# Substitutions in a nanobody against a tRNA dimethyltransferase

The target was tRNA (guanine(26)-N(2))-dimethyltransferase from Pentapetalae.

Target sequence: MILLSPKPTCILFNKPINPFSKSNHPKPHHQNNTTPSSNHHISCKSEYKTERGLQFDVGDTFFRHESATGRDLAVLAAAIHKKANNDKLRVLDAMCGCGIRSLRYLVEADADFVLANDADDFHRSVVLSNLSAKVPRISEDGRGRRWLVTNDDANRVMMECCLRRDYFDFIDIDSFGSDSSFLRSAFEALRFGGLVYVTSTDGYTSGGHRPLQ

Starting nanobody: AVQLQASGGGFVQPGGSLRLSCAASGFTGNFLYMGWFRQAPGKEREFVSAINYGGLMTYYADSVKGRFTISRDNSKNTVYLQMNSLRAEDTATYYCAASEYYSHAKYRERGYDYWGQGTQVTVSS

Predicted structure:
Amino acid sequence: MILLSPKPTCILFNKPINPFSKSNHPKPHHQNNTTPSSNHHISCKSEYKTERGLQFDVGDTFFRHESATGRDLAVLAAAIHKKANNDKLRVLDAMCGCGIRSLRYLVEADADFVLANDADDFHRSVVLSNLSAKVPRISEDGRGRRWLVTNDDANRVMMECCLRRDYFDFIDIDSFGSDSSFLRSAFEALRFGGLVYVTSTDGYTSGGHRPLQ
Amino acid sequence: AVQLQASGGGFVQPGGSLRLSCAASGFTGNFLYMGWFRQAPGKEREFVSAINYGGLMTYYADSVKGRFTISRDNSKNTVYLQMNSLRAEDTATYYCAASEYYSHAKYRERGYDYWGQGTQVTVSS
């Protein structure tokens, strides 16, 4: 996990437990977002899990029960940041998968807004279902949108948000390995004093190395 | 039918303590917010405290900060209010409330859909 605050900034790392030798994140950047998948979403598979009392559908997404502690830490960091940030918390969940972290930011950290993004639009219906089951998309008081789901390259989402000045207080990057482009894009989309949470499955990266130069 | 049952009220001297409980029954989900309000005779009901789903976010009226602590037990669908250093002006009927949906009006009556019957707290010397 990586923590960034008002210049100066800081980065938090989270070391997920990876007991399996072939749990691999083969697509840290979905460079083929334009590749037509003529046969997308024909899977009817639903697979419900429970985490911290929340039921959600993982569908066909990559989900690791072992990562629950890392998700706990991300949610705690977001809640602490909201308290320190004048009770304001806008979150980008840049690689949200089935949306479980997005859901937990909304209900456990009281995020005002979450943008739940995943480059693979195959996941879109699962994310929509998981979020809408607990949190109305529009605030009950009509005070605005509580969440939005997008399906695009994470760097593009962050660049577009930066150009529109739609900055975030907290950006969650589920990054695998050393691809620094997500961190550079996150700095552009992050509000002054914001936080970046980076999840890594690489024990060496989480062993204290500084963010890349 | 969703029912909230508040308990734990009573008579106490100034400076004393009480612990209120509110157990929920008759529903299949977890509440995103639970809270406490109070009403003294002749006054409007006022916000006391609220707690979100996971318990990480707690909110207090200024008049009770540092003296009252809200907590919840999701396995029992119960919210608690520990009231310490009680004062005469804390005398009121205390109502618990719950909402299945997140609302920006968490400190107002309209932010909650379910209400308990209340429990009386009387602080007198």

All structures and binding outcomes here were computed, and none was measured.

## Step 1: L32F and Y33F

L32F and Y33F changed the binder's CDR1, where L32 rested on target V107 and Y33 hydrogen-bonded to target D110. The prediction classed the pair as roughly affinity-neutral, so the starting design remained the running best.

F32 still met V107, while F33, lacking the hydroxyl, only packed against D110. Binder N52 also let go of D110, but binder K106 formed a salt bridge to it and binder Y53 reached target E108, perhaps in compensation.

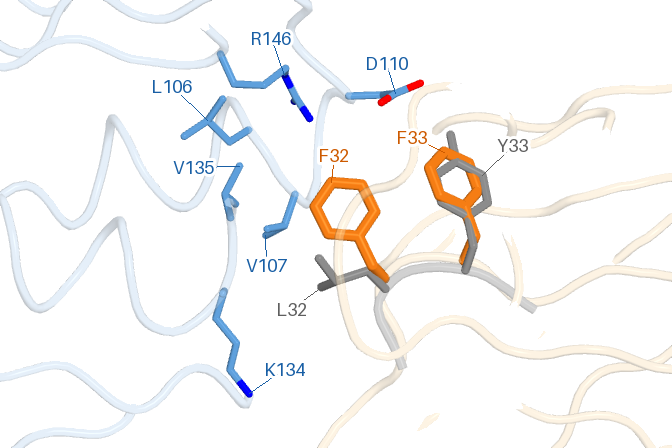
L32F and Y33F, with old side chains in gray, new ones in orange and target residues, including V107 and D110, in blue. Only one of the repeated predictions is pictured each time, with dashes for its possible hydrogen bonds; the text goes by what most predictions agree on, which may be fewer bonds.

## Step 2: L32W and R110I

L32W enlarged the side chain on target V107, and R110I replaced a CDR3 arginine that grazed target D141. Together they were expected to leave the complex about as stable as before, and were not kept.

W32 spread over target L106, V107 and V135 and hydrogen-bonded to D110, while binder I110 found no lasting partner. Binder Y101 lost target P136, and the broader CDR1 contact brought no evident net benefit.

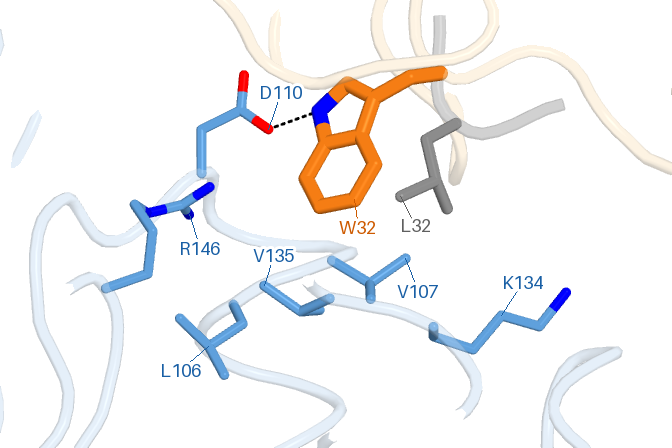
L32W beside target L106, V107, D110 and V135.

## Step 3: N52G and H104S

N52G removed a CDR2 side chain that hydrogen-bonded to target D110 and the E108 backbone, and H104S shortened a CDR3 residue lying against target R143. In the model, the pair seemed to hurt binding badly.

The variant could not be placed reliably. Lost polar contacts and a more flexible CDR2 were plausible causes, though the two substitutions could not be separated.

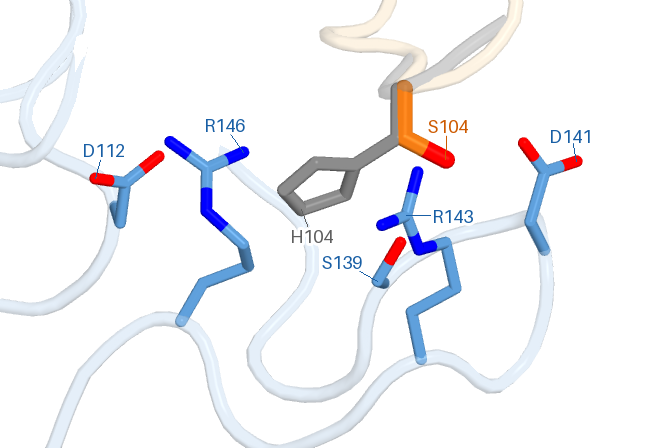
H104S laid onto the earlier pose, near target D141, R143 and R146.

## Step 4: Y53L and K106Y

Y53L replaced a CDR2 tyrosine that packed against target L54 and V107 and hydrogen-bonded to the backbone of target R52 and G53. K106Y changed a CDR3 residue with no consistent partner. Relative to the running best, the pair made a better predicted binder, and both were carried forward.

L53 kept only the L54 contact, and Y106 stayed unengaged. Binder Y101 gained target A133 and binder Y102 gained target L106 and V107, while binder Y33 and N52 lost their bonds to D110. The benefit may have come from the loops resettling, but neither substitution could be credited alone.

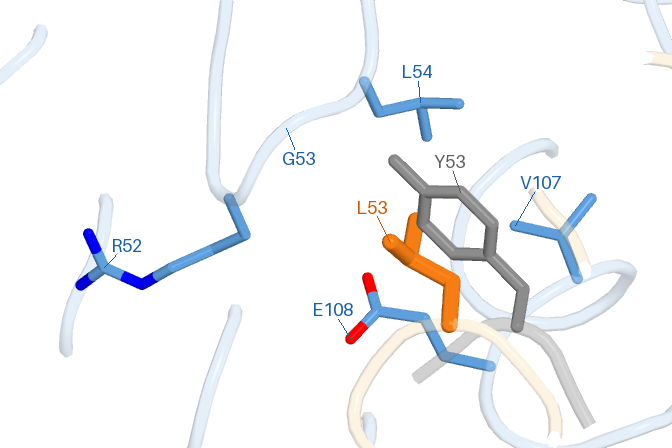
Y53L beside target R52, G53, L54 and V107.

## Step 5: M57I and H104S

M57I altered a CDR2 methionine lying across target A79, K83, A109 and D110, and H104S removed a histidine now hydrogen-bonded to target R146. Computed binding showed a large loss relative to the running best.

No dependable pose emerged. Isoleucine, branched near the backbone, may have lacked methionine's reach, although H104S could also have been responsible.

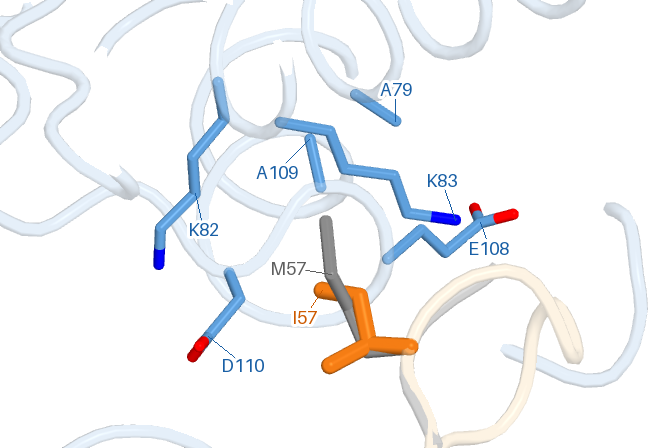
M57I laid onto the earlier pose, near target A79, K83 and A109.

## Step 6: L53N and M57D

L53N and M57D put polar groups where binder L53 had touched target L54 and binder M57 had covered the A79 and A109 patch. Grafting them onto the running best greatly loosened its predicted grip.

The model gave no trustworthy arrangement. Both substitutions gave up hydrophobic packing, and the aspartate may also have been repelled by target D110.

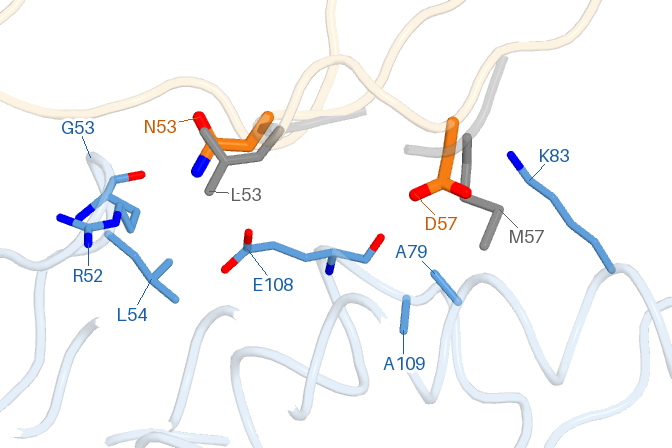
M57D and L53N laid onto the earlier pose, near target L54, A79 and K83.

## Step 7: N52G and H104S

N52G and H104S returned in a setting where binder N52 bonded to the backbone of target V107 and E108, and binder H104 to target R146. The prediction classed the pair as strongly affinity-reducing.

Again the binder's position was uncertain, suggesting that at least one of these side chains mattered in both backgrounds.

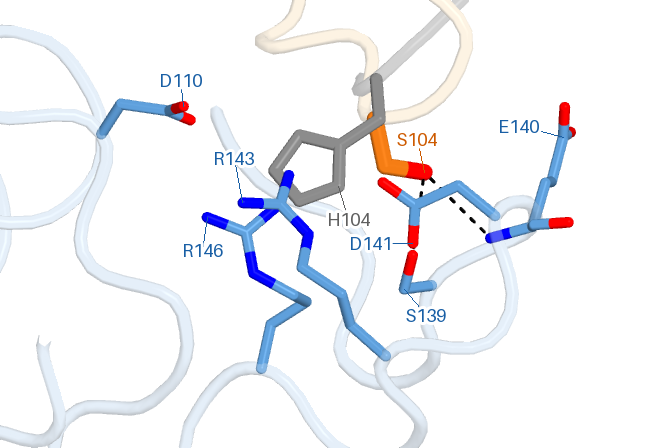
H104S near target D110, R143 and R146.

## Step 8: Y101Q and H104D

Y101Q and H104D changed CDR3, where Y101 leaned on target A133 and K134, and H104 on target R146. They were expected to weaken the complex severely.

New contacts could not be assigned. Although an aspartate might pair with arginine, the nearby target D110, E140 and D141 may have opposed it, and losing both rings probably cost packing.

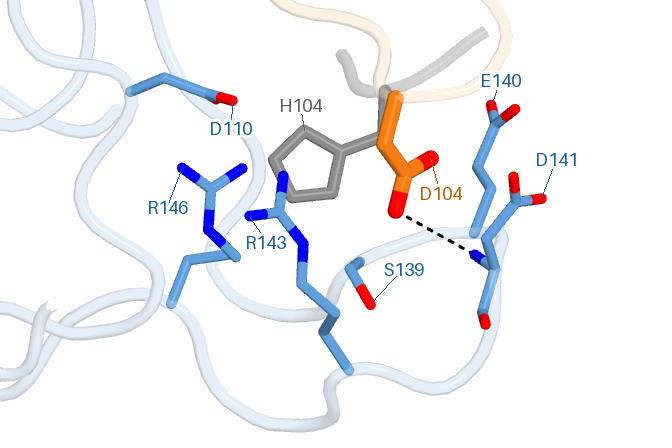
H104D near target D110, E140, D141 and R146.

## Step 9: Y102G

Y102G removed a CDR3 side chain that covered target L106, V107 and D110 and hydrogen-bonded to D110. In the model it seemed to help binding, and it joined the running best.

G102 preserved a backbone-to-backbone hydrogen bond with target K134, and its backbone added one to R146. Binder Y33 and N52 regained their bonds to D110 and binder L32 returned to V107, though Y101 lost A133. The tyrosine had probably been crowding other binder residues away from D110.

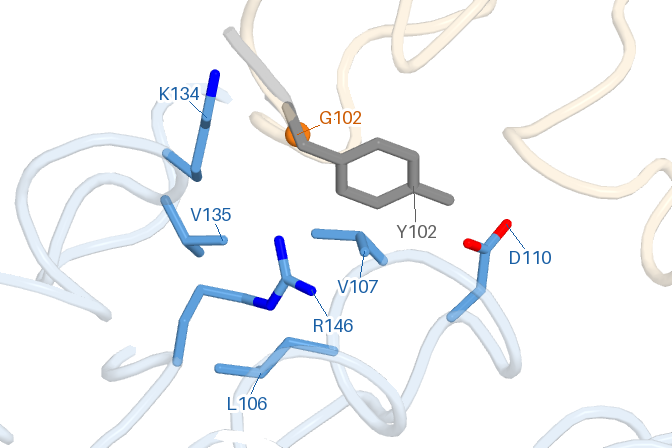
Y102G beside target V107, D110, K134 and R146.

## Step 10: L53E and R108N

L53E replaced a leucine resting on target L54 and E108, while R108N changed a CDR3 arginine without a stable contact. Relative to the running best, this made a far poorer predicted binder.

No convincing complex was found. A glutamate beside target E108 suggested charge repulsion, but a contribution from R108N could not be excluded.

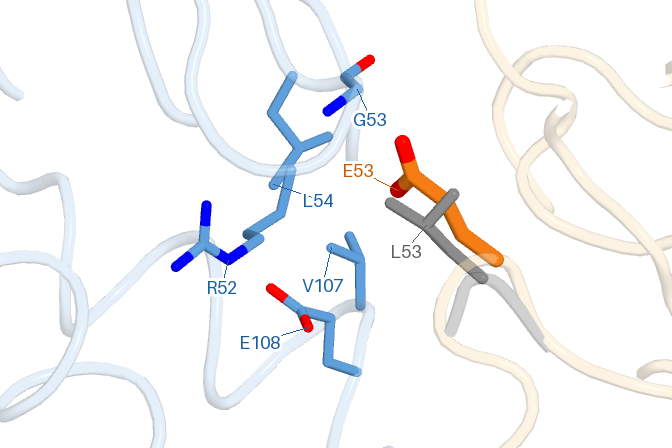
L53E laid onto the earlier pose, near target L54 and E108.

## Step 11: Y59P

Y59P replaced a CDR2 tyrosine that hydrogen-bonded to target D110. The result for computed binding was a large loss against the running best.

The pose was unresolved. Proline removed the hydroxyl and, with its constrained backbone, may also have distorted the end of CDR2.

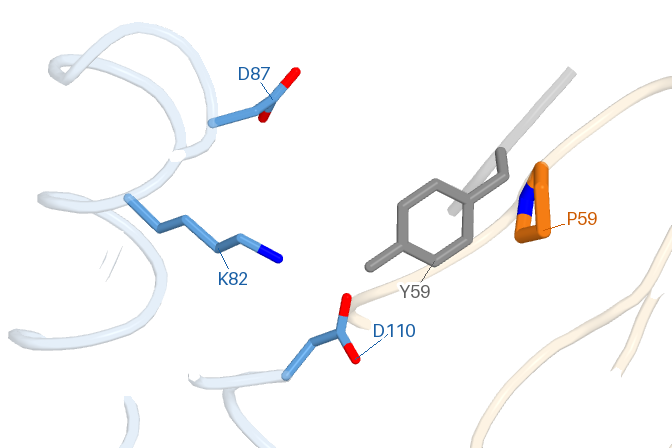
Y59P near target K82, D87 and D110.

## Step 12: L32E and M57I

L32E put a charge where leucine had touched target V107 and K134, and M57I changed the residue spanning target A79, K82, K83, A109 and D110. Adding both to the running best sharply loosened its modelled grip.

The binder adopted a different pose, with I57 on target F192 and G193 and E32 just brushing K88 and R191. Disturbing two hydrophobic contacts probably made the original site less favorable.

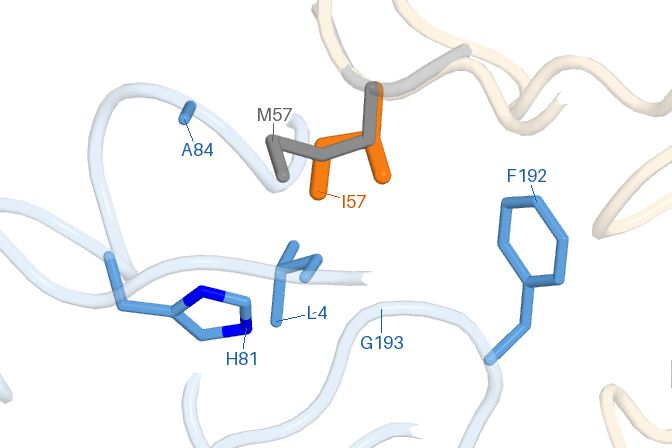
M57I near target F192 and G193, with the old binder laid onto the new pose.

## Step 13: M57L

M57L alone exchanged the methionine on that same patch, between the target's K83 helix and D110 loop. The prediction classed it as strongly affinity-reducing.

Even this conservative change left no reliable pose. Hydrophobicity was apparently insufficient, and the patch seemed to need a flexible, unbranched chain.

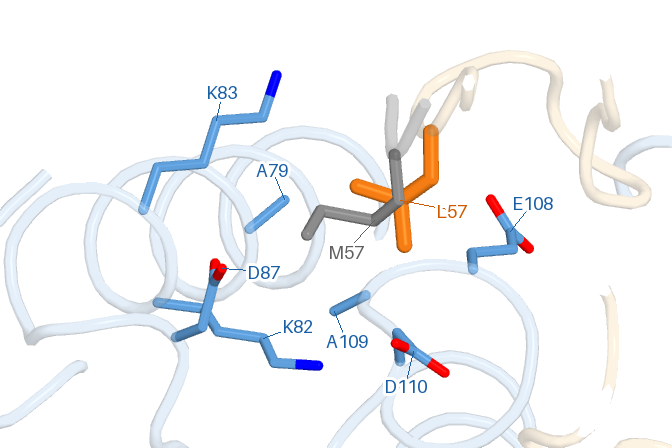
M57L near target A79, K82, K83 and A109.

## Step 14: Y33R and Y59E

Y33R and Y59E replaced both binder tyrosines that hydrogen-bonded to target D110. They were expected to weaken the complex greatly.

R33 formed a salt bridge with D110, but E59 had no persistent contact and binder N52 stopped packing against D110. The bridge apparently could not offset losing two rings and bringing another carboxylate near the aspartate.

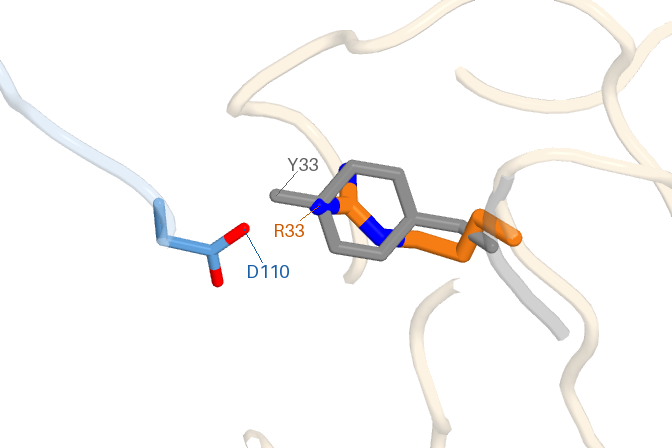
Y33R beside target D110.

## Step 15: M57S

M57S put a small polar residue where methionine had reached across target A79, K82, K83, A109 and D110. In the model it seemed to hurt binding severely.

The variant had no well-defined placement. Serine was presumably too short to cover the alanines and the aliphatic stems of the lysines.

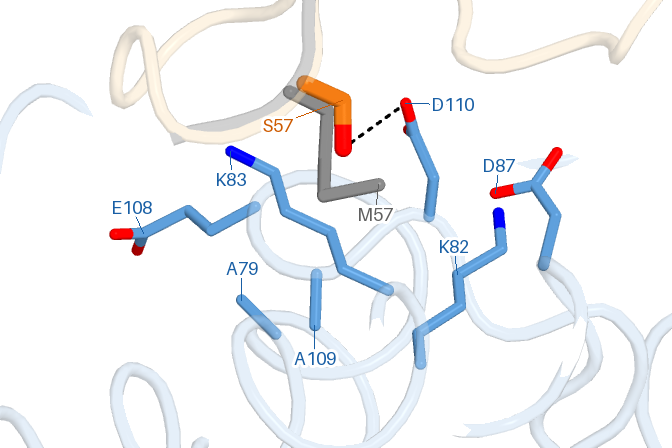
M57S near target A79, K82, K83 and D110.

## Step 16: N30T and E100T

N30T in CDR1 and E100T in CDR3 changed residues that only skimmed target G53 and K134, respectively. Relative to the running best, they made a better predicted binder, and both were kept.

T30 packed against G53 and hydrogen-bonded to its backbone, while T100 remained marginal and binder L32 lost V107. The T30 contact was a plausible explanation, but neither substitution was tested alone.

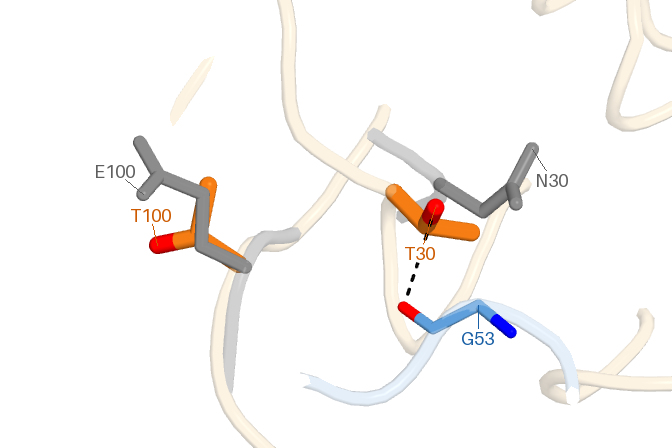
N30T and E100T, with target G53.

## Step 17: L56V

L56V shortened a CDR2 leucine lying on target V75, L76 and A79. Computed binding showed a loss relative to the running best, so leucine stayed.

V56 kept A79 and its backbone hydrogen bond to target K83 but no longer reached V75 or L76. Binder N52 also lost contacts with target V107 and E108. Valine was probably too short for this helix face.

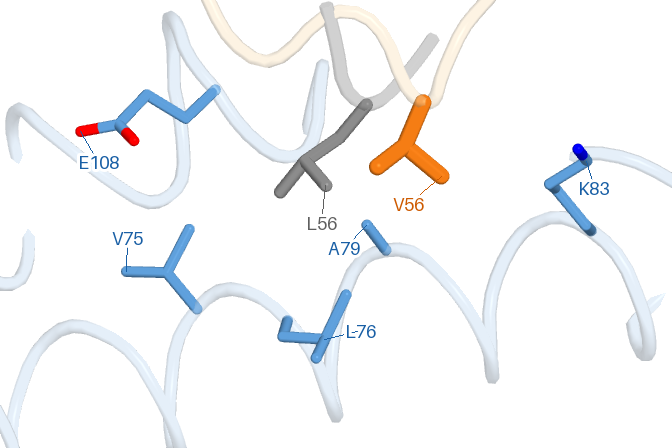
L56V beside target V75, L76, A79 and K83.

## The final design and the target's preferences

The overall best came from step 16 and carried N30T, Y53L, E100T, Y102G and K106Y. It ranked far above the start in predicted binding, with a confidently modelled interface.

Final sequence: AVQLQASGGGFVQPGGSLRLSCAASGFTGTFLYMGWFRQAPGKEREFVSAINLGGLMTYYADSVKGRFTISRDNSKNTVYLQMNSLRAEDTATYYCAASTYGSHAYYRERGYDYWGQGTQVTVSS

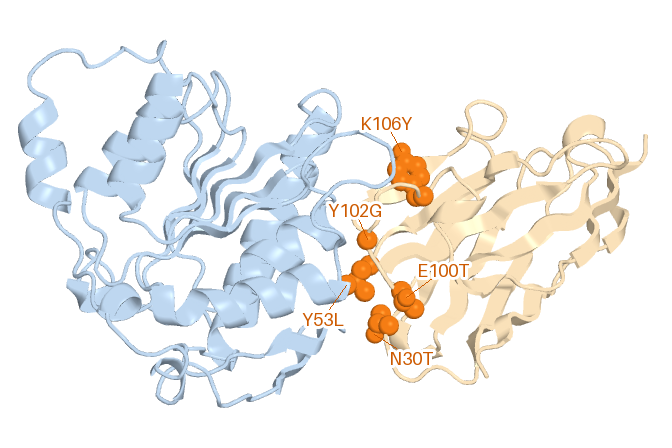
The final complex, with the target pale blue, the binder pale orange and side chains that differ from the start as orange spheres.

The predictions favored a well-fitted hydrophobic CDR2, with unbranched M57 between the target's helix and D110 loop, L56 reaching target V75 and L76, and L53 on target L54. Around target D110 they favored neutral hydrogen-bond donors at binder Y33, N52 and Y59, with glycine at 102 apparently leaving them room. Binder H104 against target R143 and R146, T30 on target G53, and L32 and Y101 on target K134 extended the interface, though these positions were changed only in pairs.

The predictions argued most directly against branching or shortening M57, shortening L56 and placing proline at 59. Paired substitutions also cautioned against stripping N52 and H104 together, and against acidic residues at binder positions 32, 53, 57, 59 and 104, around a site that already carried target E108 and D110.